Our target is a cold-shock protein, with this sequence: MATGTVKWFNATKGFGFIQPDAGGADVFVHISAVERAGLRSLADGQKVSYEVEQDRRTGKSSAGNLQAI

Our starting binder was an antibody Fv, with these heavy and light variable domains: VH: QVQLQESGPGLVKPSETLSLTCSVSGGSVRGHSLTWIRQPPGKGLEWVGYIFNKRRRNYNPSLKSRITISVAPSKNHFSLELTSMTAADTAVYYCARDNYEDYSGSYYWGQGTLVTVSS VL: DIVMTQSPVSLPVTPGEPASISCNSSQSLLHSGGVNSLDWYLQKPGQSPKLMIYLASNRDFGVPDRFSGSGSGTDFTLKISRVEAEDVGVYYCMQDKNGTMTFGPGTRVDIK

Backbone model:
């Protein structure tokens, strides 16, 4: 379980990025993960907890199991 | 290599409903924002609306009461219905799909189809 | 709604000379993470719009480096350092920050 701050999120494009509290590369978040968490959207600067998952289609890391904190 | 192609009638009578279909190849409609944009001849681009996952929609407020956007994932299509057509609705209609996989924020666009409203 | 404006409306340019197009939004397009939801499109005659610059300053794949975008918040600029004949067309800025998509009215670039 990791925590971070939403760097930006664009619901029209369907994605955004989370800046990890622990540092390192920004973590991609897709709008489907936001919807699975029961959230309508993510706001700039919103604090979240998440799990880093690997997207099988792209091989890239993405956020899952999101929660607002 | 994602490609989008609009199809539907090129001529619609006043007061009738426009129905357009966008066919997607080289990629999927599932999990993507699916958008319609139009351009009256000689004029600028106007957003019509988008749909995501059959549930999330947003429409241009000036057209909102006349728009239905739907998706048929099994056919890899999405559609626009625009009711009560008038001459002001004559335009080239474009479909578009997001390209979130490249993180660029770009969209794949169709080639456009001209729809003329004429009696 | 966010209102987008552009200037000039029409921009005749001598080949090899620079061009500059301005775009203004009625609300800030800047996210707290320092990213602006502002894209630039070129529509060449008879073609669909093509993305040139995304997120205010990033060139899309295949876009020549003579194109550059700058600005933040509400004021944005597209520059072409040396205009070529293939650059003719209408340039649109577009915002999609707030779950809507709004285009500027366009700037027509022509060779004079």
């Amino acid at each position: 379980m990791a925590t971070g701050t939403v760097k930006w999120f664009n619901a029209t494009k369907g994605f955004g990025f989370i800046q990890p509290d622990a540092g390192g590369a920004d973590v991609f978040v897709h709008i489907s993960a936001v919807e699975r968490a029961g959230l309508r959207s993510l706001a700039d600067g919103q604090k979240v907890s998440y799990e880093v998952e690997q997207d099988r289609r792209t091989g890239k890391s993405s956020a899952g199991n999101l929660q607002a904190i | 290599q994602v490609q989008l192609q609009e199809s539907g009638p090129g001529l619609v009578k006043p007061s009738e409903t426009l129905s357009l279909t966008c066919s997607v190849s080289g990629g999927s409609v599932r999990g993507h924002s699916l958008t319609w944009i139009r351009q009256p001849p000689g004029k600028g681009l106007e957003w019509v609306g988008y749909i995501f996952n059959k549930r999330r929609r947003n429409y241009n407020p000036s057209l909102k009461s006349r728009i239905t956007i739907s998706v048929a994932p099994s056919k890899n299509h999405f559609s626009l219905e625009l009711t009560s057509m008038t001459a002001a609705d004559t335009a080239v209609y474009y479909c578009a799909r997001d390209n979130y996989e490249d993180y660029s924020g770009s969209y794949y666009w169709g080639q456009g189809t001209l729809v003329t409203v004429s009696s | 709604d966010i209102v987008m404006t552009q200037s000039p409306v029409s921009l005749p340019v001598t080949p090899g000379e620079p061009a500059s197009i301005s775009c203004n939004s009625s609300q800030s397009l800047l996210h707290s993470g320092g990213v602006n939801s502002l894209d630039w499109y070129l529509q060449k005659p008879g073609q669909s719009p093509k993305l040139m610059i995304y997120l205010a300053s990033n060139r899309d794949f295949g876009v020549p480096d003579r194109f550059s975008g700058s600005g933040s918040g509400t004021d944005f600029t597209l520059k072409i350092s040396r205009v070529e004949a293939e650059d003719v067309g209408v340039y649109y800025c577009m915002q999609d920050k707030n779950g809507t998509m709004t285009f500027g009215p366009g700037t027509r670039v022509d060779i004079k």

Binder residues carry the prefix H: or L:, target residues carry none, and numbering runs sequentially along each chain. Every structure and binding effect I describe was computed, with nothing measured.

Let's walk across the site. The light chain met Trp8 and Asp44, and both chains converged on the loop bearing Thr12 and Lys13. CDR-H3 lay over an aromatic patch of Phe15, Phe17, Phe28 and His30, while CDR-H2 reached the helical residues Ile31 and Glu35. Each round was compared with the best design so far, which I'll call the baseline.

Round one was H:F52I+H:Y103L+L:H31N. H:Phe52 had rested against His30, Ile31 and Glu35, and H:Tyr103 against Phe17, Phe28 and Lys60. L:His31 had touched Trp8 and hydrogen-bonded to Asp44. Predicted affinity went down. The isoleucine kept only Ile31, the leucine lost Lys60, and the asparagine lost the hydrogen bond. Each smaller side chain gave something up, so we can't single one out.

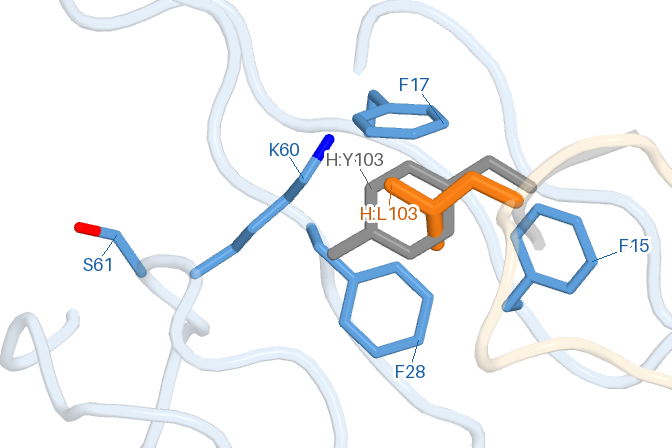
H:Y103L beside Phe17, Phe28 and Lys60, with the old side chain gray, the new one orange and target residues blue. Throughout, dashed lines are the polar contacts of just the one model drawn; a bond that most other predictions lack is treated as absent in the text.

Round two, L:V35S, replaced a CDR-L1 valine that leaned on Trp8. This loosened the predicted grip. The variant couldn't be placed reliably on the target, but a small polar serine is plausibly a poorer neighbor for an indole ring than valine is.

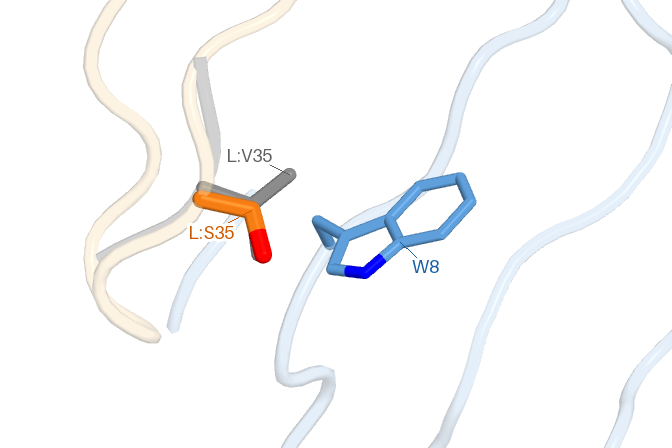
L:V35S next to the target's Trp8.

Round three combined H:Y103N+L:S32E+L:G33L. The tyrosine had covered part of the aromatic patch, while the backbones of L:Ser32 and L:Gly33 had hydrogen-bonded to Asp44 and Lys7, respectively. Of the two designs, the better predicted binder was the baseline, by far. No dependable structure emerged. Glutamate may have repelled Asp44, or leucine crowded the loop, though neither was tested alone.

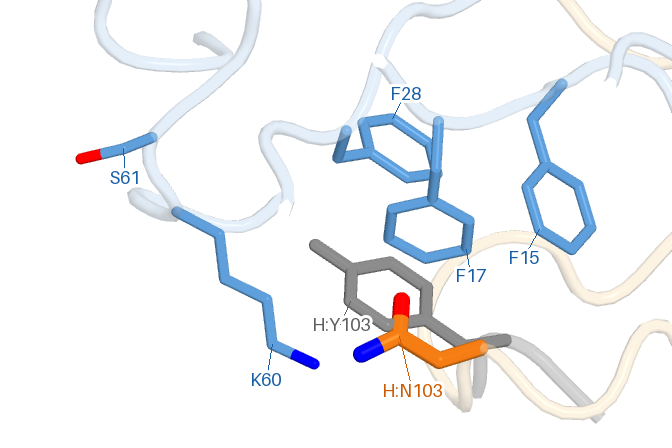
H:Y103N with Phe17, Phe28 and Lys60.

Round four was L:D96E, in CDR-L3. This aspartate had hydrogen-bonded to Asn10, touched Thr12 and formed a salt bridge with Lys13. The variant's computed affinity came out far behind, and its binding geometry was uncertain. Since the charge was unchanged, I'd infer that this polar network had little room for an extra methylene.

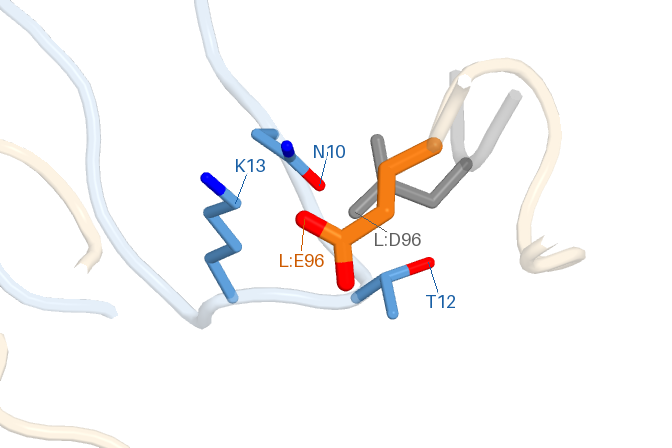
L:D96E among Asn10, Thr12 and Lys13.

Round five, H:Y107L, changed a CDR-H3 tyrosine that just grazed Thr12 and Lys13. With leucine installed, the binder was predicted to be about equivalent, and the baseline stayed. Leucine made no lasting contact, and Lys13 lost its hydrogen bond to H:Gly105 and its packing against L:Asp96. Apparently those interactions mattered little here.

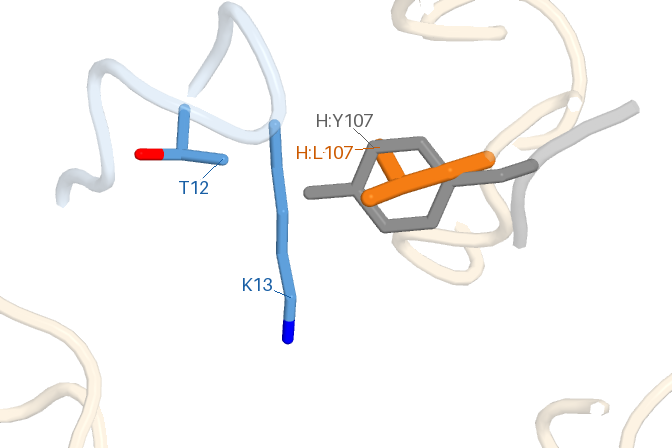
H:Y107L near Thr12 and Lys13.

Round six brought H:E101R+H:Y103H+L:G99A. H:Glu101 had touched Thr58, H:Tyr103 had lain on the aromatic patch, and L:Gly99 had skimmed Thr12. Predicted affinity fell. There was no trustworthy complex to inspect. Reversing a charge near Arg57 and Lys60 could be unfavorable, but the other replacements may have contributed.

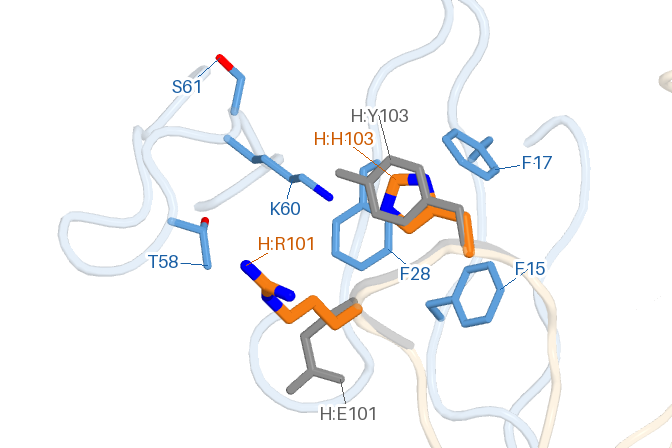
H:Y103H+H:E101R with Phe17, Phe28, Thr58 and Lys60.

Round seven was H:R56G, in CDR-H2. The arginine had lain against Ile31, paired with Glu35 and hydrogen-bonded to the backbone of Arg40. Removing its side chain left the predicted grip about unchanged, so the baseline stood. Glycine made no steady contact, and H:Phe52 and L:Asp96 lost some packing, but H:Ser33 and H:Tyr50 picked up Ala11 and H:Tyr107 bonded to Thr12. Those gains may have compensated, or arginine's polar contacts may have barely repaid the cost of shedding water.

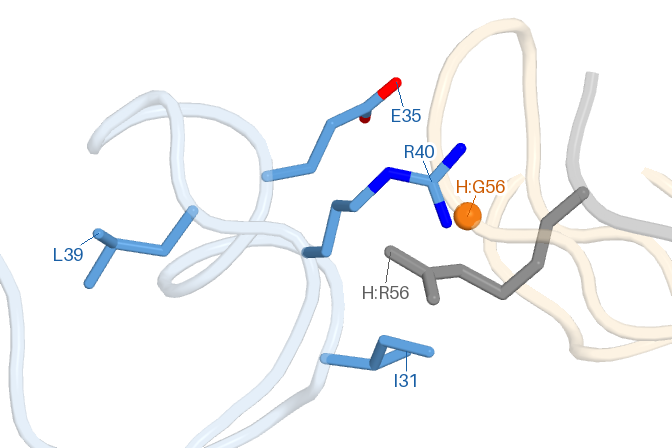
H:R56G facing Ile31, Glu35, Leu39 and Arg40.

Round eight, H:F52E, put an acid where the ring had met His30, Ile31 and Glu35. Between baseline and variant, the prediction strongly favored the baseline. The variant's position was unresolved. Glutamate probably sacrificed nonpolar packing while bringing a like charge toward Glu35.

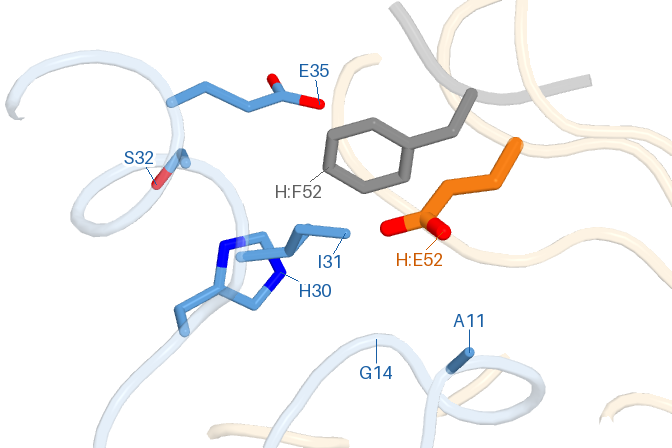
H:F52E beside His30, Ile31, Ser32 and Glu35.

Round nine was H:Y50R+H:Y103F+L:D96T. H:Tyr50 had brushed Ala11 and Thr12, H:Tyr103 had met Phe17, Phe28 and Lys60, and L:Asp96 had engaged Asn10, Thr12 and Lys13. Computed affinity came out behind the baseline's, with no reliable placement. Threonine cannot form the salt bridge to Lys13, which is one possible cause among the three changes.

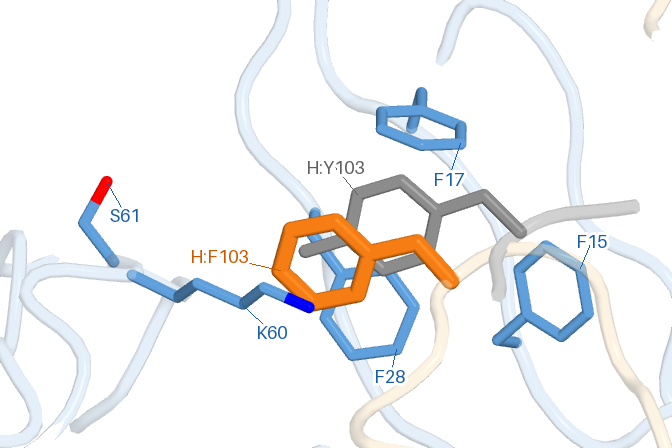
H:Y103F against Phe17, Phe28 and Lys60.

Round ten tried L:H31R, at the CDR-L1 histidine that touched Trp8 and hydrogen-bonded to Asp44. With arginine installed, the design was predicted to be a far superior binder, and it became the baseline. Arginine kept both neighbors, formed a salt bridge with Asp44 and hydrogen-bonded to the backbone of Phe9. Its reach and charge likely explain this, since the shorter, neutral asparagine tried earlier made neither bond.

Elsewhere, H:Phe52 gained contact with Ser32, while H:Arg56 and H:Tyr107 bonded to the backbones of Leu39 and Thr12, respectively. The hydrogen bonds of H:Tyr100, H:Gly105 and L:Gly33 to the target disappeared.

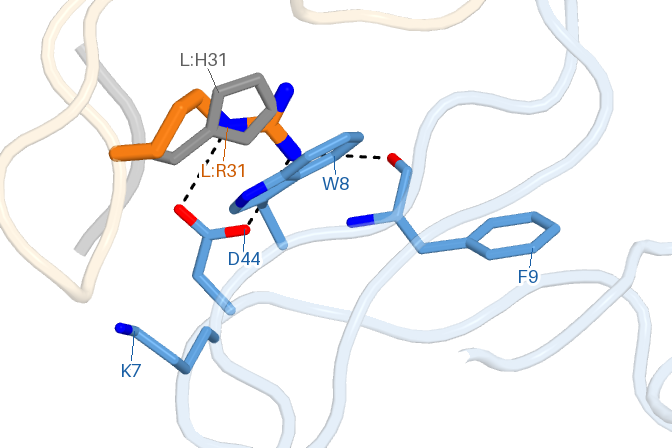
L:H31R with Lys7, Trp8, Phe9 and Asp44.

Round eleven added H:Y100K+H:Y107K+L:S32K to that new baseline. H:Tyr100 had nestled against Phe15, Phe28 and His30, H:Tyr107 had bonded to Thr12, and L:Ser32 had held Lys7 and Asp44 through its backbone. Predicted affinity dropped sharply, and no clear binding arrangement remained. Lysines would be poor substitutes for flat rings, and might be repelled by Lys7 and Lys13, but their effects can't be separated.

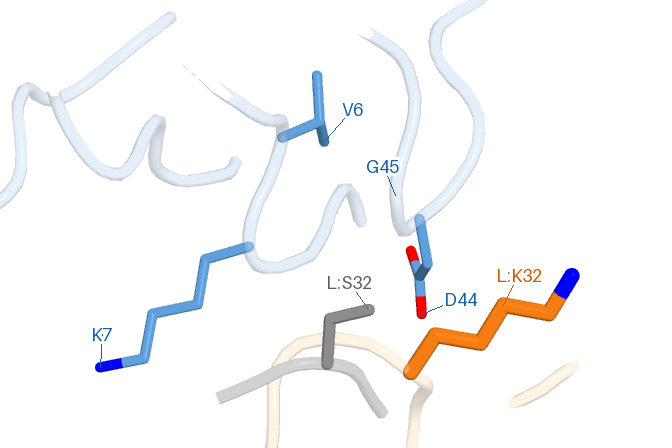
L:S32K alongside Val6, Lys7, Asp44 and Gly45.

Round twelve, H:D98E, lengthened a CDR-H3 aspartate that sat against Lys13. The modelled grip weakened. Glutamate still touched Lys13, and the light chain gained contacts with Thr12, but the heavy-chain contacts acquired in round ten were lost. Perhaps the longer side chain nudged the heavy chain out of register.

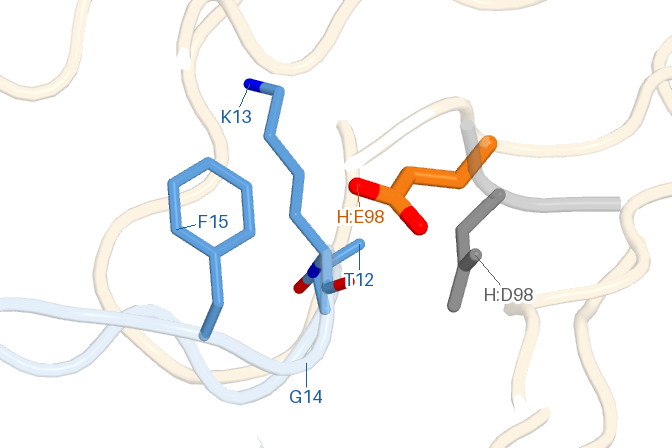
H:D98E beside Thr12, Lys13, Gly14 and Phe15.

Round thirteen was H:R56F. In this baseline, the arginine lay along Ile31 and Arg40 and bonded to the backbones of Leu39 and Arg40. Of the two, the better predicted binder was the variant, which was carried forward. The ring contacted Ile31, Val34, Glu35 and Arg40. Meanwhile H:Tyr107 gained packing against Thr12, and H:Asn53 lost its hydrogen bond to Glu35. Recall that glycine had roughly matched arginine. Together, these results suggest that this surface rewarded nonpolar coverage more than polar bonds.

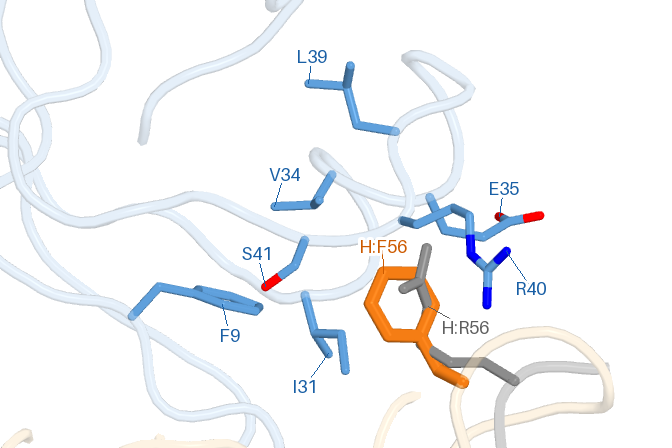
H:R56F with Ile31, Val34, Glu35 and Arg40.

Round fourteen combined H:G31D+H:S33I+H:N53S. In CDR-H1, the backbone of H:Gly31 had bonded to His30, and H:Ser33 had touched Thr12 and bonded to the backbone of Ala11. In CDR-H2, H:Asn53 now scarcely reached Glu35. The variant's predicted affinity came out ahead, and all three replacements joined the baseline.

The aspartate formed a salt bridge with Arg57, the isoleucine fitted against Thr12, Lys13, Gly14 and Ile31, and the serine hydrogen-bonded to Glu35. Nearby contacts shifted too, with L:Asp96 gaining Thr12 and H:Asp98 easing away from Lys13. Charge pairing, fuller packing and the restored hydrogen bond could each have helped, and we can't apportion the credit.

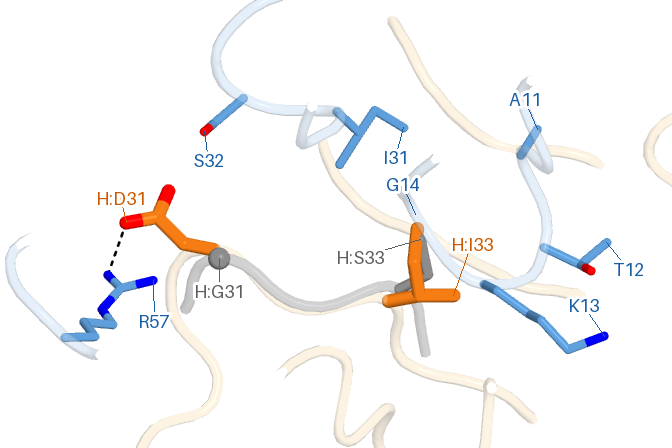
H:S33I+H:G31D with Thr12, Lys13, Gly14, Ile31 and Arg57.

Round fifteen, H:Y103M, replaced the tyrosine then resting on Phe17 and Phe28. Methionine gave a binder predicted to be roughly equivalent, so tyrosine stayed. The new side chain kept Phe28 but lost Phe17, and H:Ile33 lost touch with Lys13. A flexible hydrophobic group apparently sufficed, which cautions us against blaming this position for the earlier combined results.

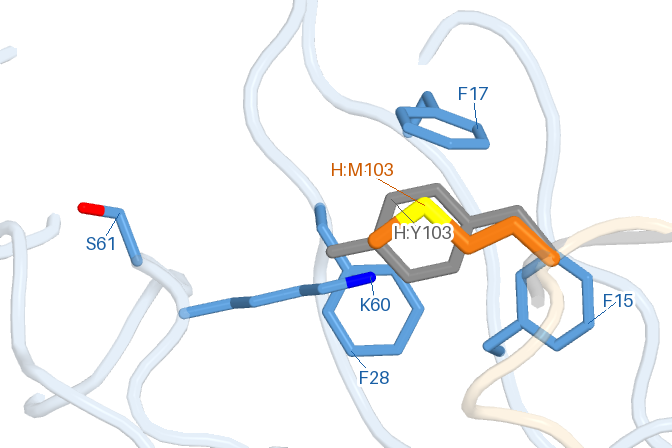
H:Y103M near Phe15, Phe17 and Phe28.

Round sixteen was H:D98A+H:S104A+L:L55K. All three residues had made only glancing contact: H:Asp98 with Lys13, H:Ser104 with Lys13 and Phe15, and L:Leu55 with Trp8. Predicted affinity went down steeply, and the complex couldn't be modelled with confidence. Such faint contacts don't explain that. The alanines may have disturbed the shape of CDR-H3, or the lysine may have suited its surroundings poorly.

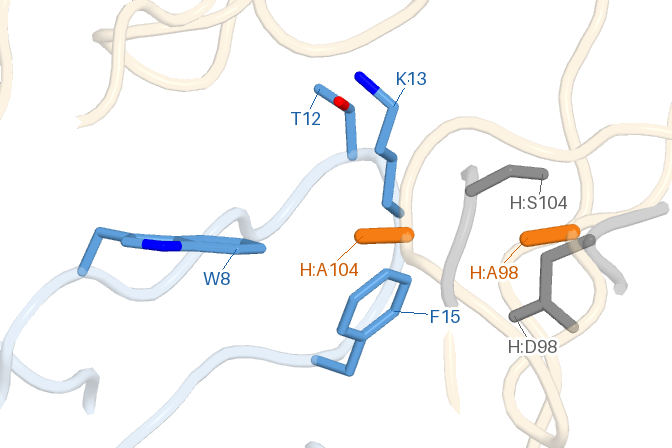
H:S104A+H:D98A, laid onto the earlier design's pose, with Trp8, Thr12, Lys13 and Phe15.

Round seventeen, H:Y107G, removed the tyrosine that hydrogen-bonded to the backbone of Thr12. This greatly loosened the predicted grip and left the binding mode uncertain. Leucine had been tolerated here, although on an earlier baseline, so I suspect that lost bulk and added loop flexibility mattered more than the hydrogen bond.

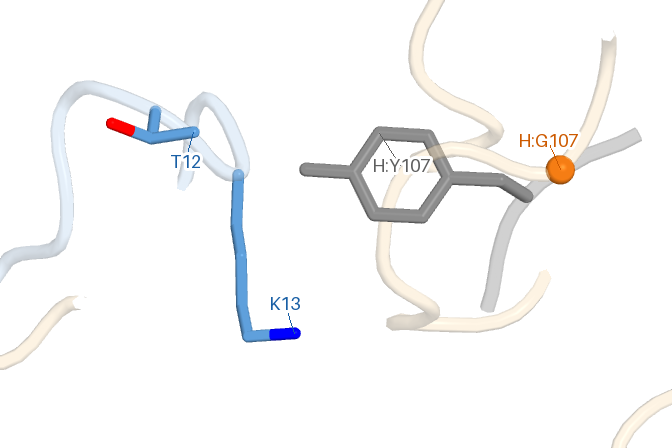
H:Y107G next to Thr12 and Lys13.

The best design overall was therefore the one from round fourteen, carrying H:G31D+H:S33I+H:N53S+H:R56F+L:H31R. It was predicted to bind far better than the starting design, and its interface was modelled with confidence.

Here is its sequence: VH: QVQLQESGPGLVKPSETLSLTCSVSGGSVRDHILTWIRQPPGKGLEWVGYIFSKRFRNYNPSLKSRITISVAPSKNHFSLELTSMTAADTAVYYCARDNYEDYSGSYYWGQGTLVTVSS VL: DIVMTQSPVSLPVTPGEPASISCNSSQSLLRSGGVNSLDWYLQKPGQSPKLMIYLASNRDFGVPDRFSGSGSGTDFTLKISRVEAEDVGVYYCMQDKNGTMTFGPGTRVDIK

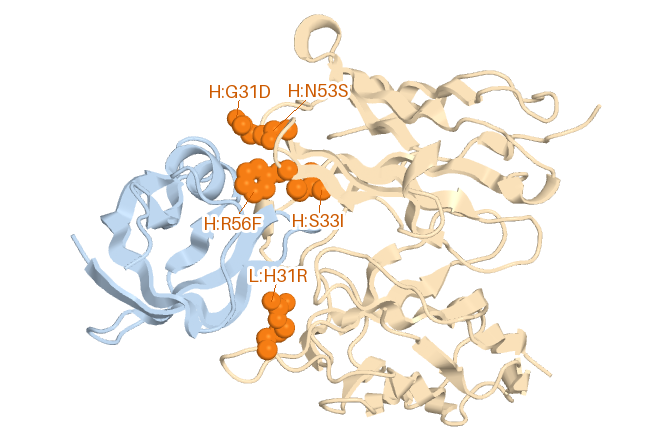
The whole final complex, with the target pale blue, the binder pale orange and side chains that differ from the start as orange spheres.

So what does this target want from a binder? Around Trp8 and Asp44, the predictions favored a long, positive side chain, L:Arg31, with nonpolar L:Val35 beside the indole. At Lys13 they favored a short acid, L:Asp96, which shared that lysine with L:Asp39. Along the helix they favored aromatic rings, H:Phe52 and H:Phe56. They also favored acidic H:Asp31 facing Arg57, hydrophobic H:Ile33 against the Thr12 loop and small, polar H:Ser53 at Glu35, though these were tested only as a set. H:Tyr100 and H:Tyr103 covered the aromatic patch. The former was never changed alone, while the latter could give way to methionine.

The predictions argued against lengthening either L:Asp96 or H:Asp98, putting an acid in place of H:Phe52, swapping L:Val35 for serine, stripping the bulk from H:Tyr107, or introducing several lysines at once. What they favored was nonpolar cover for the target's exposed rings and helix, with opposite charges on side chains of a length that fits their partners.